User: The target is large ribosomal subunit protein uL18 from Anaplasma phagocytophilum.

Target sequence: MSLFDLKRAERRRRRVRLKLRSLSSIRLSVFKSNRHFYAQLIDDEAGRTVAAASTLESEVLAVASRRVNAGAVKIVAKLLAERISGLDAAYRKFVFDRGSYRYMGVVAAFADELRSLGFEF

Starting binder: QEPLEIAQANLKMLQRADPEDARKAGAYIREGFSKEVLRELVRLMREAEARGELKRYLDEIAADLEAKIAQ

A model of the two together, with the target as the first chain:
Amino acid sequence: MSLFDLKRAERRRRRVRLKLRSLSSIRLSVFKSNRHFYAQLIDDEAGRTVAAASTLESEVLAVASRRVNAGAVKIVAKLLAERISGLDAAYRKFVFDRGSYRYMGVVAAFADELRSLGFEF
Amino acid sequence: QEPLEIAQANLKMLQRADPEDARKAGAYIREGFSKEVLRELVRLMREAEARGELKRYLDEIAADLEAKIAQ
């Protein structure tokens, strides 16, 4: 086995390890109430929320009033997508951490919209 | 410093919630984040309290998180 073969194998192993850590450490976390919807993309390895968006932001507050609805959470998804798009491409694939929420209603509307914008989870 | 940004994001969420939603947000934080995040969040909450910038109903949430950390 040549030195080039050994170095190539090492680079491949390192690249795979970094990719797996990125996928396993990055989660889309959501919190929902009747008045608020909040989403964070969290890199647990780095200990950072790398992007976040919510119905509490002025851009969303213009359309959301007393209740979180599908229209409001679609705007949240677009804002979040915009903020993630400025980051490393590895942040376009993550794990959905919906906690105890079922995949329905505004949670589904948010997730479906975010997926339609090119994010994989 | 780490996980300061996660803790800051969660404090912002708590400060904007009304009392009922704050309890739900507190439970979400308690169950969904590491003790390291919880310690940093409590530190930020106690600093805000010292400056008179923490809403009074958040004191109970801070105490609950402190109890979780001690477990």
């Amino acid at each position: 086995m040549s030195l080039f073969d050994l170095k190539r194998a090492e680079r491949r192993r390192r690249r795979v390890r970094l990719k797996l850590r990125s996928l396993s450490s990055i989660r889309l976390s959501v919190f929902k109430s009747n008045r608020h919807f909040y989403a964070q993309l969290i890199d647990d390895e780095a200990g950072r929320t790398v992007a976040a968006a919510s119905t509490l932001e002025s851009e969303v507050l213009a359309v959301a009033s007393r209740r979180v609805n599908a229209g409001a959470v679609k705007i949240v998804a677009k804002l979040l997508a915009e903020r993630i798009s400025g980051l490393d491409a590895a942040y376009r694939k993550f794990v959905f951490d919906r906690g105890s929420y079922r995949y329905m209603g505004v949670v589904a509307a948010f997730a479906d919209e975010l997926r339609s914008l090119g994010f994989e989870f | 410093q780490e996980p300061l940004e996660i803790a800051q994001a969660n404090l912002k969420m708590l400060q904007r919630a009304d009392p009922e939603d704050a309890r739900k947000a507190g439970a979400y934080i308690r169950e969904g984040f590491s003790k390291e995040v919880l310690r940093e969040l409590v530190r930020l909450m106690r600093e805000a309290e010292a400056r008179g910038e923490l809403k009074r109903y958040l004191d109970e949430i801070a105490a609950d998180l402190e109890a979780k950390i001690a477990q």

Model: Every structure and binding outcome here is a prediction, and nothing has been measured.

User: The first step is p.Ile6Phe/p.Phe33Tyr. Binder Ile6 nestles against target Ile42, Gly47, Arg48 and Thr49, and binder Phe33 also meets Ile42. Is this a binding gain, a loss or neutral?

Model: A predicted loss, with no reliable pose. Both side chains grow, so they may crowd target Ile42. The starting binder remains the working design.

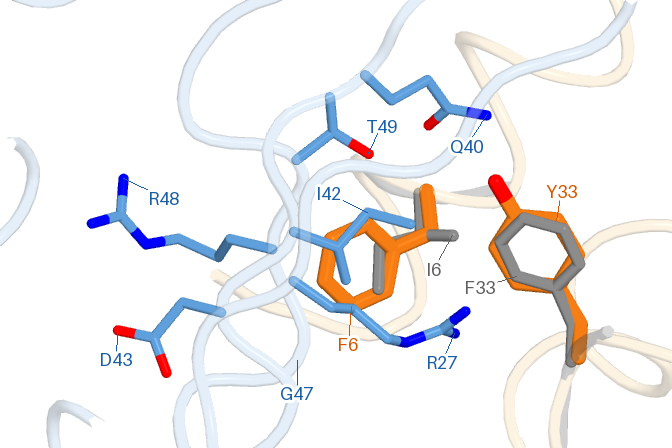
Overlay of p.Ile6Phe/p.Phe33Tyr on the earlier pose, with old side chains gray, new ones orange, and target residues including Ile42 and Arg48 blue. Only one of the repeated predictions is pictured each time, with dashes for its possible hydrogen bonds; the discussion ignores those that don't recur across predictions.

User: Does p.Glu5Leu/p.Met13Leu/p.Lys24Trp make a better binder? Glu5 forms a salt bridge with target Arg48, Met13 touches target Phe31 and Tyr38, and Lys24 leans on that same Phe31.

Model: No, it is predicted to be worse, and its placement is uncertain. Losing the charge pair or reshaping the cover over Phe31 could be responsible.

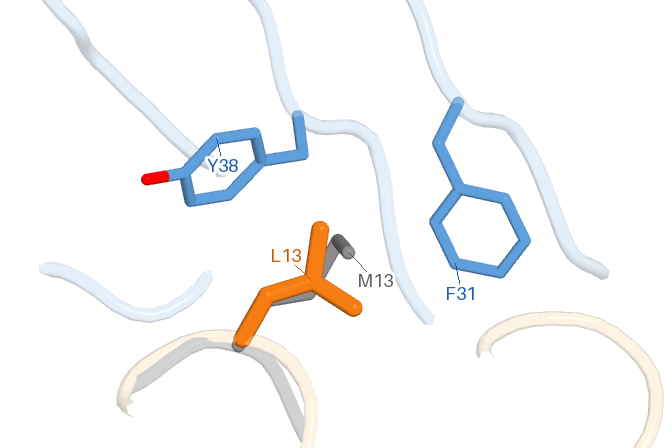
The p.Met13Leu mutation on the earlier pose, beside target Phe31 and Tyr38.

User: Should I prioritize p.Arg16Ala/p.Tyr28Asp/p.Phe33Arg? Arg16 touches target Leu56 and hydrogen-bonds to its backbone. Tyr28 hydrogen-bonds to target Ser29 and Gln40 and lies against Val30 and Phe31. Phe33 meets target Ile42.

Model: No, predicted binding falls sharply, leaving no dependable pose. Replacing two aromatic rings with charges probably suits these largely nonpolar strand contacts poorly.

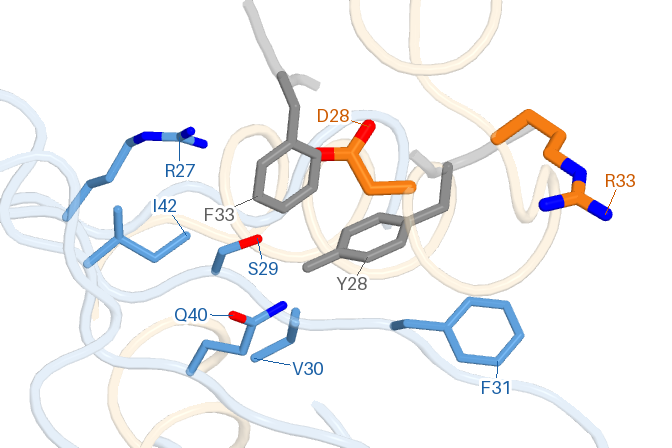
Overlay of p.Tyr28Asp/p.Phe33Arg on the earlier pose, near target Ser29, Phe31, Gln40 and Ile42.

User: Would p.Ile6Asp/p.Gly32Tyr lose grip? Ile6 sits against target Ile42 and its neighbors, while Gly32, in the second helix, makes a backbone hydrogen bond to target Arg27.

Model: Yes, the modelled grip loosens greatly, and new contacts cannot be trusted. Aspartate may bury a charge, and tyrosine may not fit where glycine does.

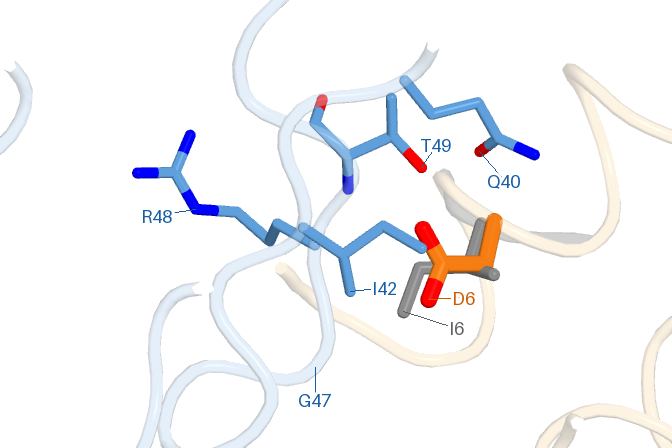
The p.Ile6Asp mutation on the earlier pose, among target Ile42, Gly47, Arg48 and Thr49.

User: Does p.Asp18Ala/p.Lys24Glu/p.Tyr28Ala give the target a stronger partner? Asp18 pairs with target Arg35, Lys24 and Tyr28 touch target Phe31, and Tyr28 bonds to target Ser29 and Gln40.

Model: No, a far weaker one is predicted, without a clear pose. The alanines can supply neither the salt bridge nor tyrosine's ring and hydroxyl, which plausibly contributes.

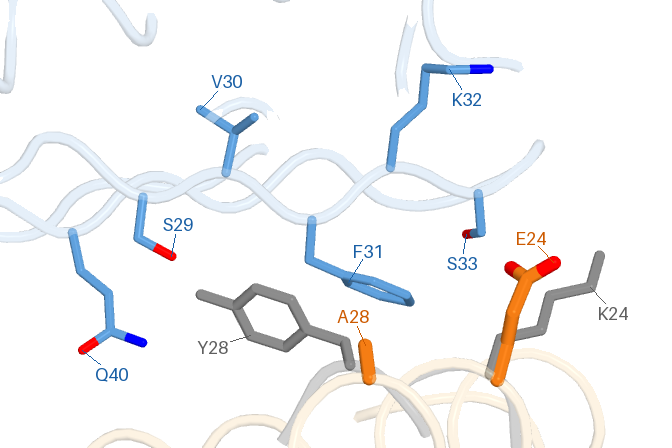
Overlay of p.Lys24Glu/p.Tyr28Ala on the earlier pose, near target Ser29, Phe31 and Gln40.

User: Label p.Pro3Asn/p.Asp18Tyr as gain, loss or neutral. Both sit in binder loops, where Pro3 grazes target Gly47 and Asp18 pairs with target Arg35.

Model: A large predicted loss, with the placement unresolved. Tyrosine removes a charge and adds bulk the loop may not accommodate, though its effect cannot be separated from asparagine's.

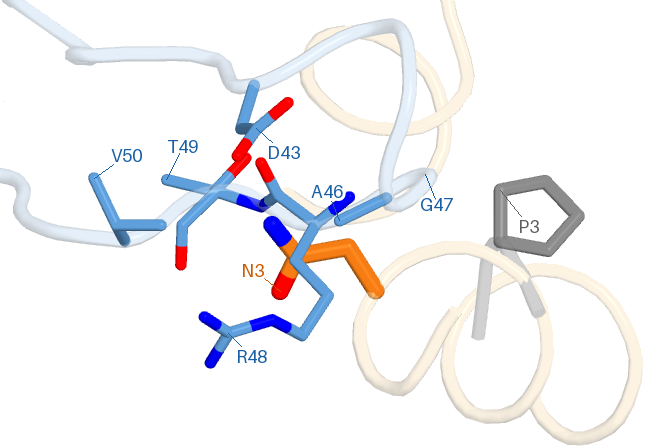
The p.Pro3Asn mutation on the earlier pose, near target Ala46, Gly47 and Arg48.

User: Does p.Ile6Gln/p.Asp18Ile improve the binder? Ile6 covers the patch around target Ile42, and Asp18 has its salt bridge to target Arg35.

Model: No, it is predicted to be much worse, with no convincing pose. A polar group lands on a greasy contact and a greasy group replaces a charged one, so both may be mismatched.

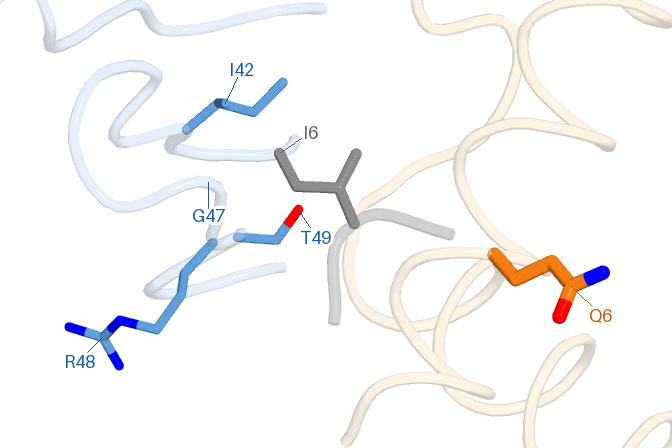
Overlay of p.Ile6Gln on the earlier pose, against target Ile42, Gly47, Arg48 and Thr49.

User: Is p.Met13Phe/p.Asp18His worth prioritizing? Met13 reaches from the first helix to target Phe31 and Tyr38, and Asp18 pairs with target Arg35.

Model: No, expected binding falls, and the pose is doubtful. A rigid ring may fit those aromatics less well than flexible methionine, and histidine lacks the negative charge.

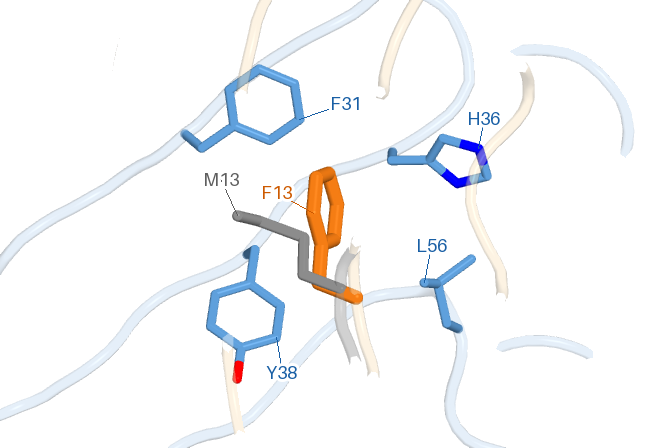
The p.Met13Phe mutation on the earlier pose, near target Phe31, His36 and Tyr38.

User: Would p.Arg16Gly/p.Asp18Asn/p.Ala25Val loosen the grip? The old residues contact target Leu56, Arg35 and Phe31, respectively.

Model: No, the predicted grip tightens, and this becomes the working design. Gly16 only brushes target His36 and Leu56, Asn18 rests on His36, and Val25 stays on target Phe31. Binder Ile6 loses its contact with target Thr49. The His36 contact may help, but the contacts do not fully explain the gain. The Arg35 salt bridge from binder position 18 appears dispensable.

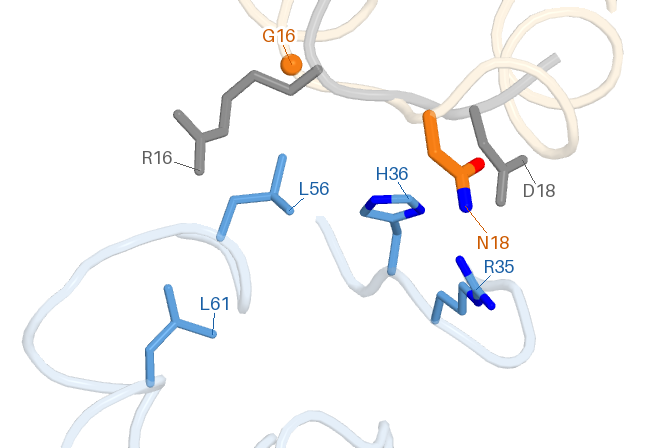
Close-up of p.Arg16Gly/p.Asp18Asn with target Arg35, His36 and Leu56.

User: Is p.Ile6Tyr/p.Gly16Phe a stronger partner than this working design? Ile6 touches target Ile42, Gly47 and Arg48, while Gly16 skims target His36 and Leu56.

Model: No, it is computed to be far weaker and cannot be placed reliably. Either ring could be too bulky for its site.

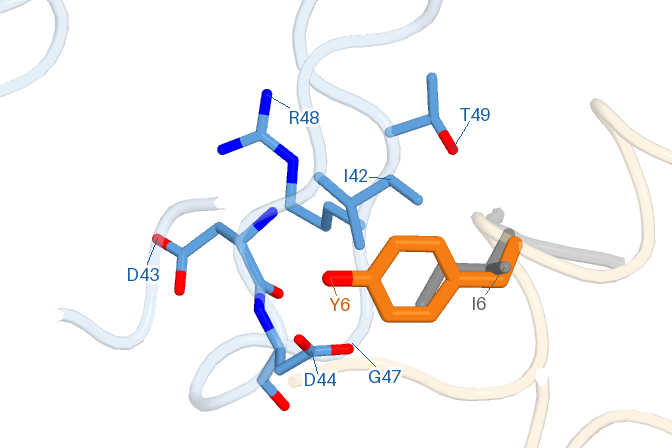
Overlay of p.Ile6Tyr on the earlier pose, beside target Ile42, Gly47 and Arg48.

User: Is p.Pro3Gly/p.Gly16Gln a gain, a loss or neutral? Pro3 hardly reaches target Gly47, and Gly16 makes only glancing contact with target His36 and Leu56.

Model: A predicted gain, and both mutations join the working design. Gln16 settles against Leu56, Gly3 still just grazes Gly47, and binder Asn18 loses its packing with His36. Renewed contact with Leu56 is a plausible cause, although a more flexible N-terminus could contribute.

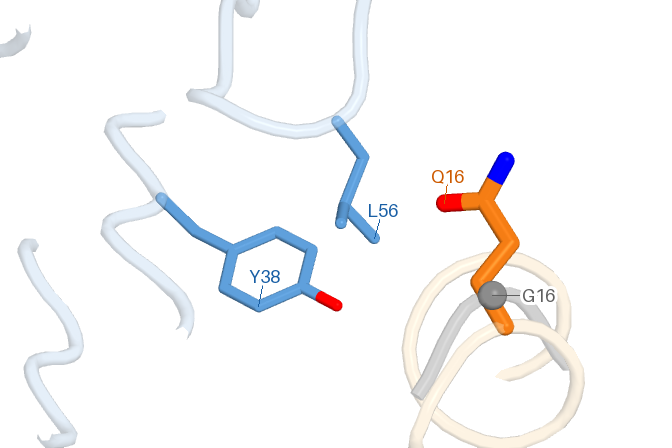
Close-up of p.Gly16Gln with target Tyr38 and Leu56.

User: Does p.Gln16Ala/p.Phe33Arg make a better binder? Gln16 rests on target Leu56, and Phe33 on target Ile42.

Model: No, a far worse one is predicted, with no trustworthy pose. Alanine shortens the reach toward Leu56, and arginine puts a charge beside nonpolar Ile42. Since glycine is tolerated at binder position 16, arginine seems the likelier cause.

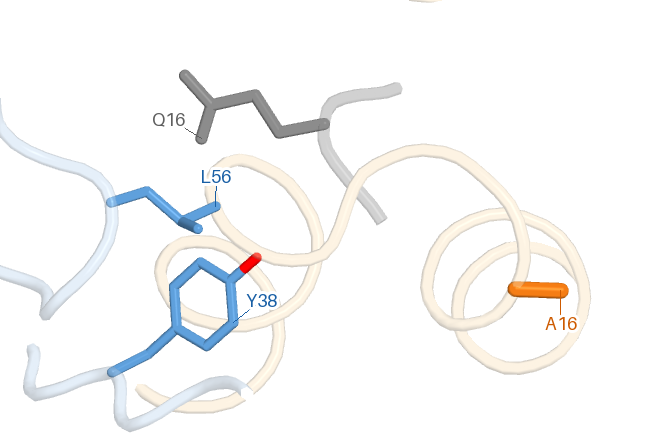
The p.Gln16Ala mutation on the earlier pose, near target Tyr38 and Leu56.

User: Should I prioritize p.Gln16Val/p.Asp21Leu? Gln16 touches target Leu56, while Asp21, in the second helix, hydrogen-bonds to target Ser33 and His36.

Model: No, computed binding drops steeply, and the new contacts are uncertain. Leucine's side chain cannot make those hydrogen bonds, and branched valine may sit poorly in the first helix.

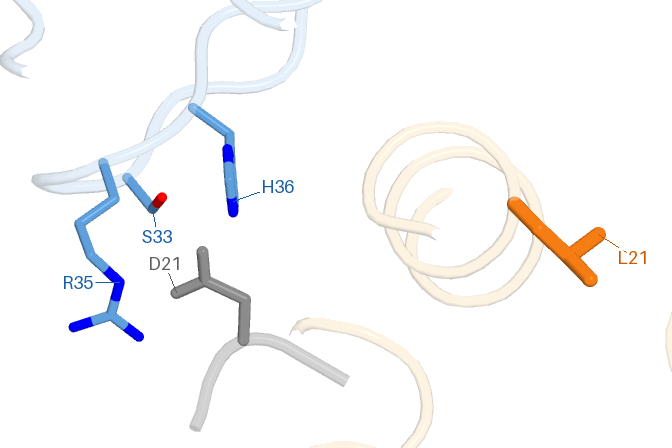
Overlay of p.Asp21Leu on the earlier pose, beside target Ser33, Arg35 and His36.

User: Would p.Ala17Leu/p.Val25Ala lose grip? Ala17, in the loop after the first helix, scarcely meets target Tyr38, and Val25 lies on target Phe31.

Model: No, the modelled grip tightens, so both enter the working design. Leu17 lies against target His36 and Leu56, and the restored Ala25 still meets Phe31. Binder Asp21 gains packing with target Ser33, while binder Glu20 loses a salt bridge to target Arg35. Leucine probably fills space that alanine leaves open, though this step does not isolate it.

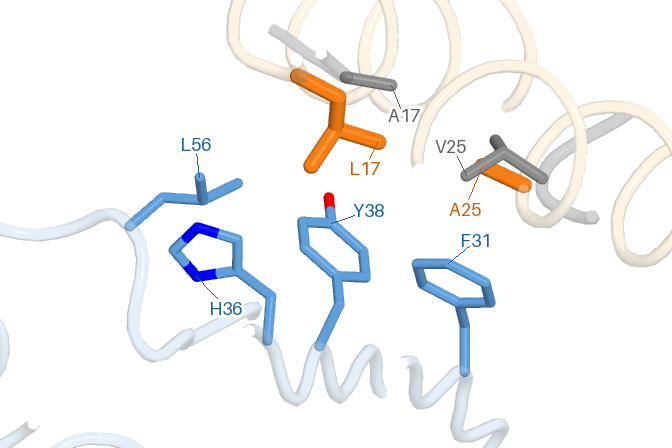
Close-up of p.Ala17Leu/p.Val25Ala with target Phe31, His36, Tyr38 and Leu56.

User: Does p.Leu17Trp/p.Asp21Trp give the target a stronger partner? Leu17 contacts target His36 and Leu56, and Asp21 hydrogen-bonds to target Ser33.

Model: No, a much weaker one is expected, with no settled pose. Two large rings may overfill the space by these target loops while removing aspartate's hydrogen bond.

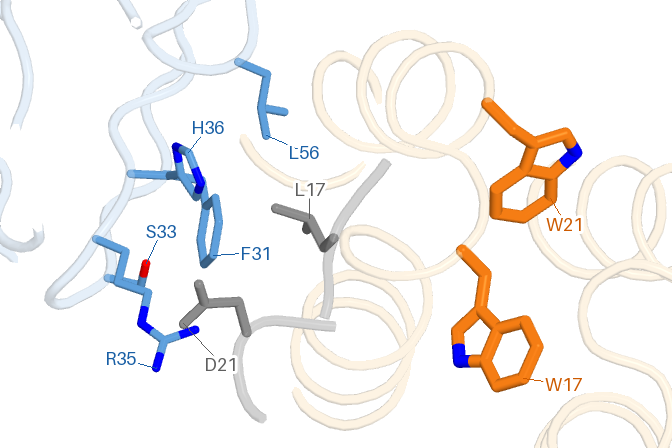
Overlay of p.Leu17Trp/p.Asp21Trp on the earlier pose, near target Ser33, His36 and Leu56.

User: Label p.Ile6Val/p.Asn10Ile as gain, loss or neutral. Ile6 touches target Ile42, Gly47 and Arg48, and Asn10 hydrogen-bonds to target Gln40.

Model: A large predicted loss, and the placement is unreliable. Valine may underfill the patch, while isoleucine offers Gln40 no side-chain hydrogen bond.

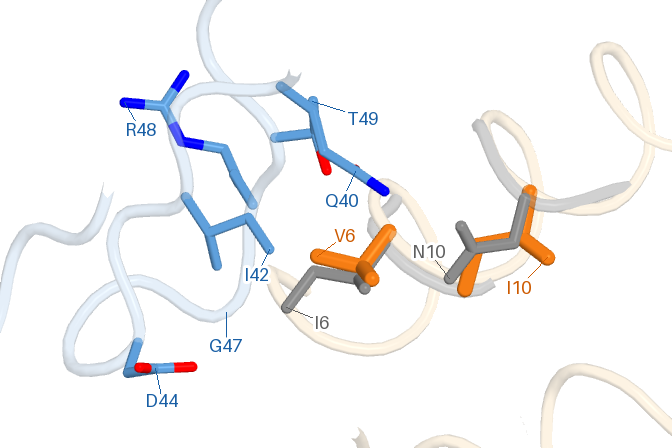
The p.Ile6Val/p.Asn10Ile mutations on the earlier pose, near target Gln40, Ile42 and Arg48.

User: Does p.Leu17Glu/p.Asp21Asn improve the binder? Leu17 leans on target His36 and Leu56, and Asp21 touches and bonds to target Ser33.

Model: No, it is predicted to be far worse, without a credible pose. Charged glutamate probably suits Leu56 poorly, and asparagine may accept the hydrogen bond less well than aspartate.

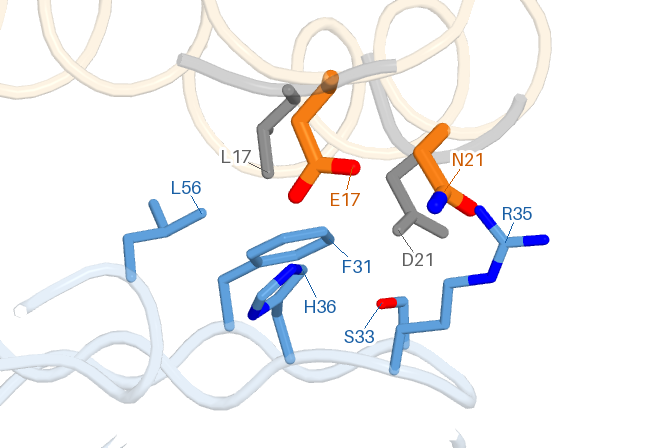
Overlay of p.Leu17Glu/p.Asp21Asn on the earlier pose, beside target Ser33, His36 and Leu56.

User: Which design is best overall?

Model: The one carrying p.Pro3Gly/p.Arg16Gln/p.Ala17Leu/p.Asp18Asn relative to the start. It has a confidently modelled interface and is predicted to bind far better than the starting binder.

Its sequence: QEGLEIAQANLKMLQQLNPEDARKAGAYIREGFSKEVLRELVRLMREAEARGELKRYLDEIAADLEAKIAQ

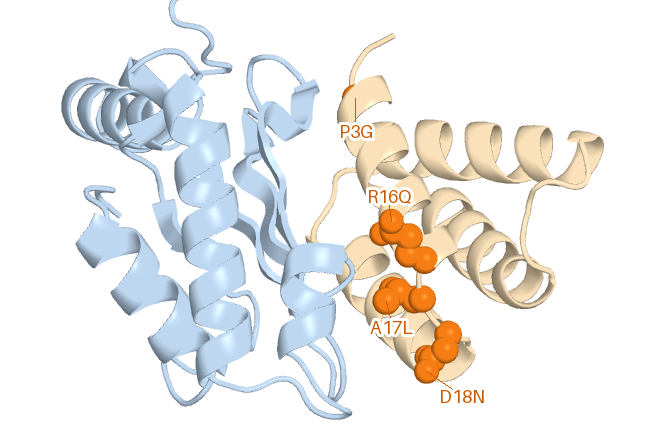
The whole final complex, with the target pale blue, the binder pale orange and side chains that differ from the start as orange spheres.

User: What does this target want from a binder?

Model: The predictions favor nonpolar cover over its strands. Binder Ile6 and Phe33 meet target Ile42, while binder Met13, Lys24, Tyr28 and a small residue at 25 surround target Phe31. Polar partners complete this surface: binder Glu5 for target Arg48, binder Asn10 and Tyr28 for target Gln40, and the backbone of binder Gly32 for target Arg27.

At the target's loops, they favor binder Gln16 and Leu17 against target Leu56, and binder Asp21 bonded to target Ser33. Binder position 18 need not be charged.

Because mutations come in groups, lessons about single positions are inferences. The predictions argue against replacing binder Ile6 or Tyr28, putting charge at 17 or 33, crowding 17 and 21 with large rings, and removing the hydrogen-bonding groups at 10 and 21.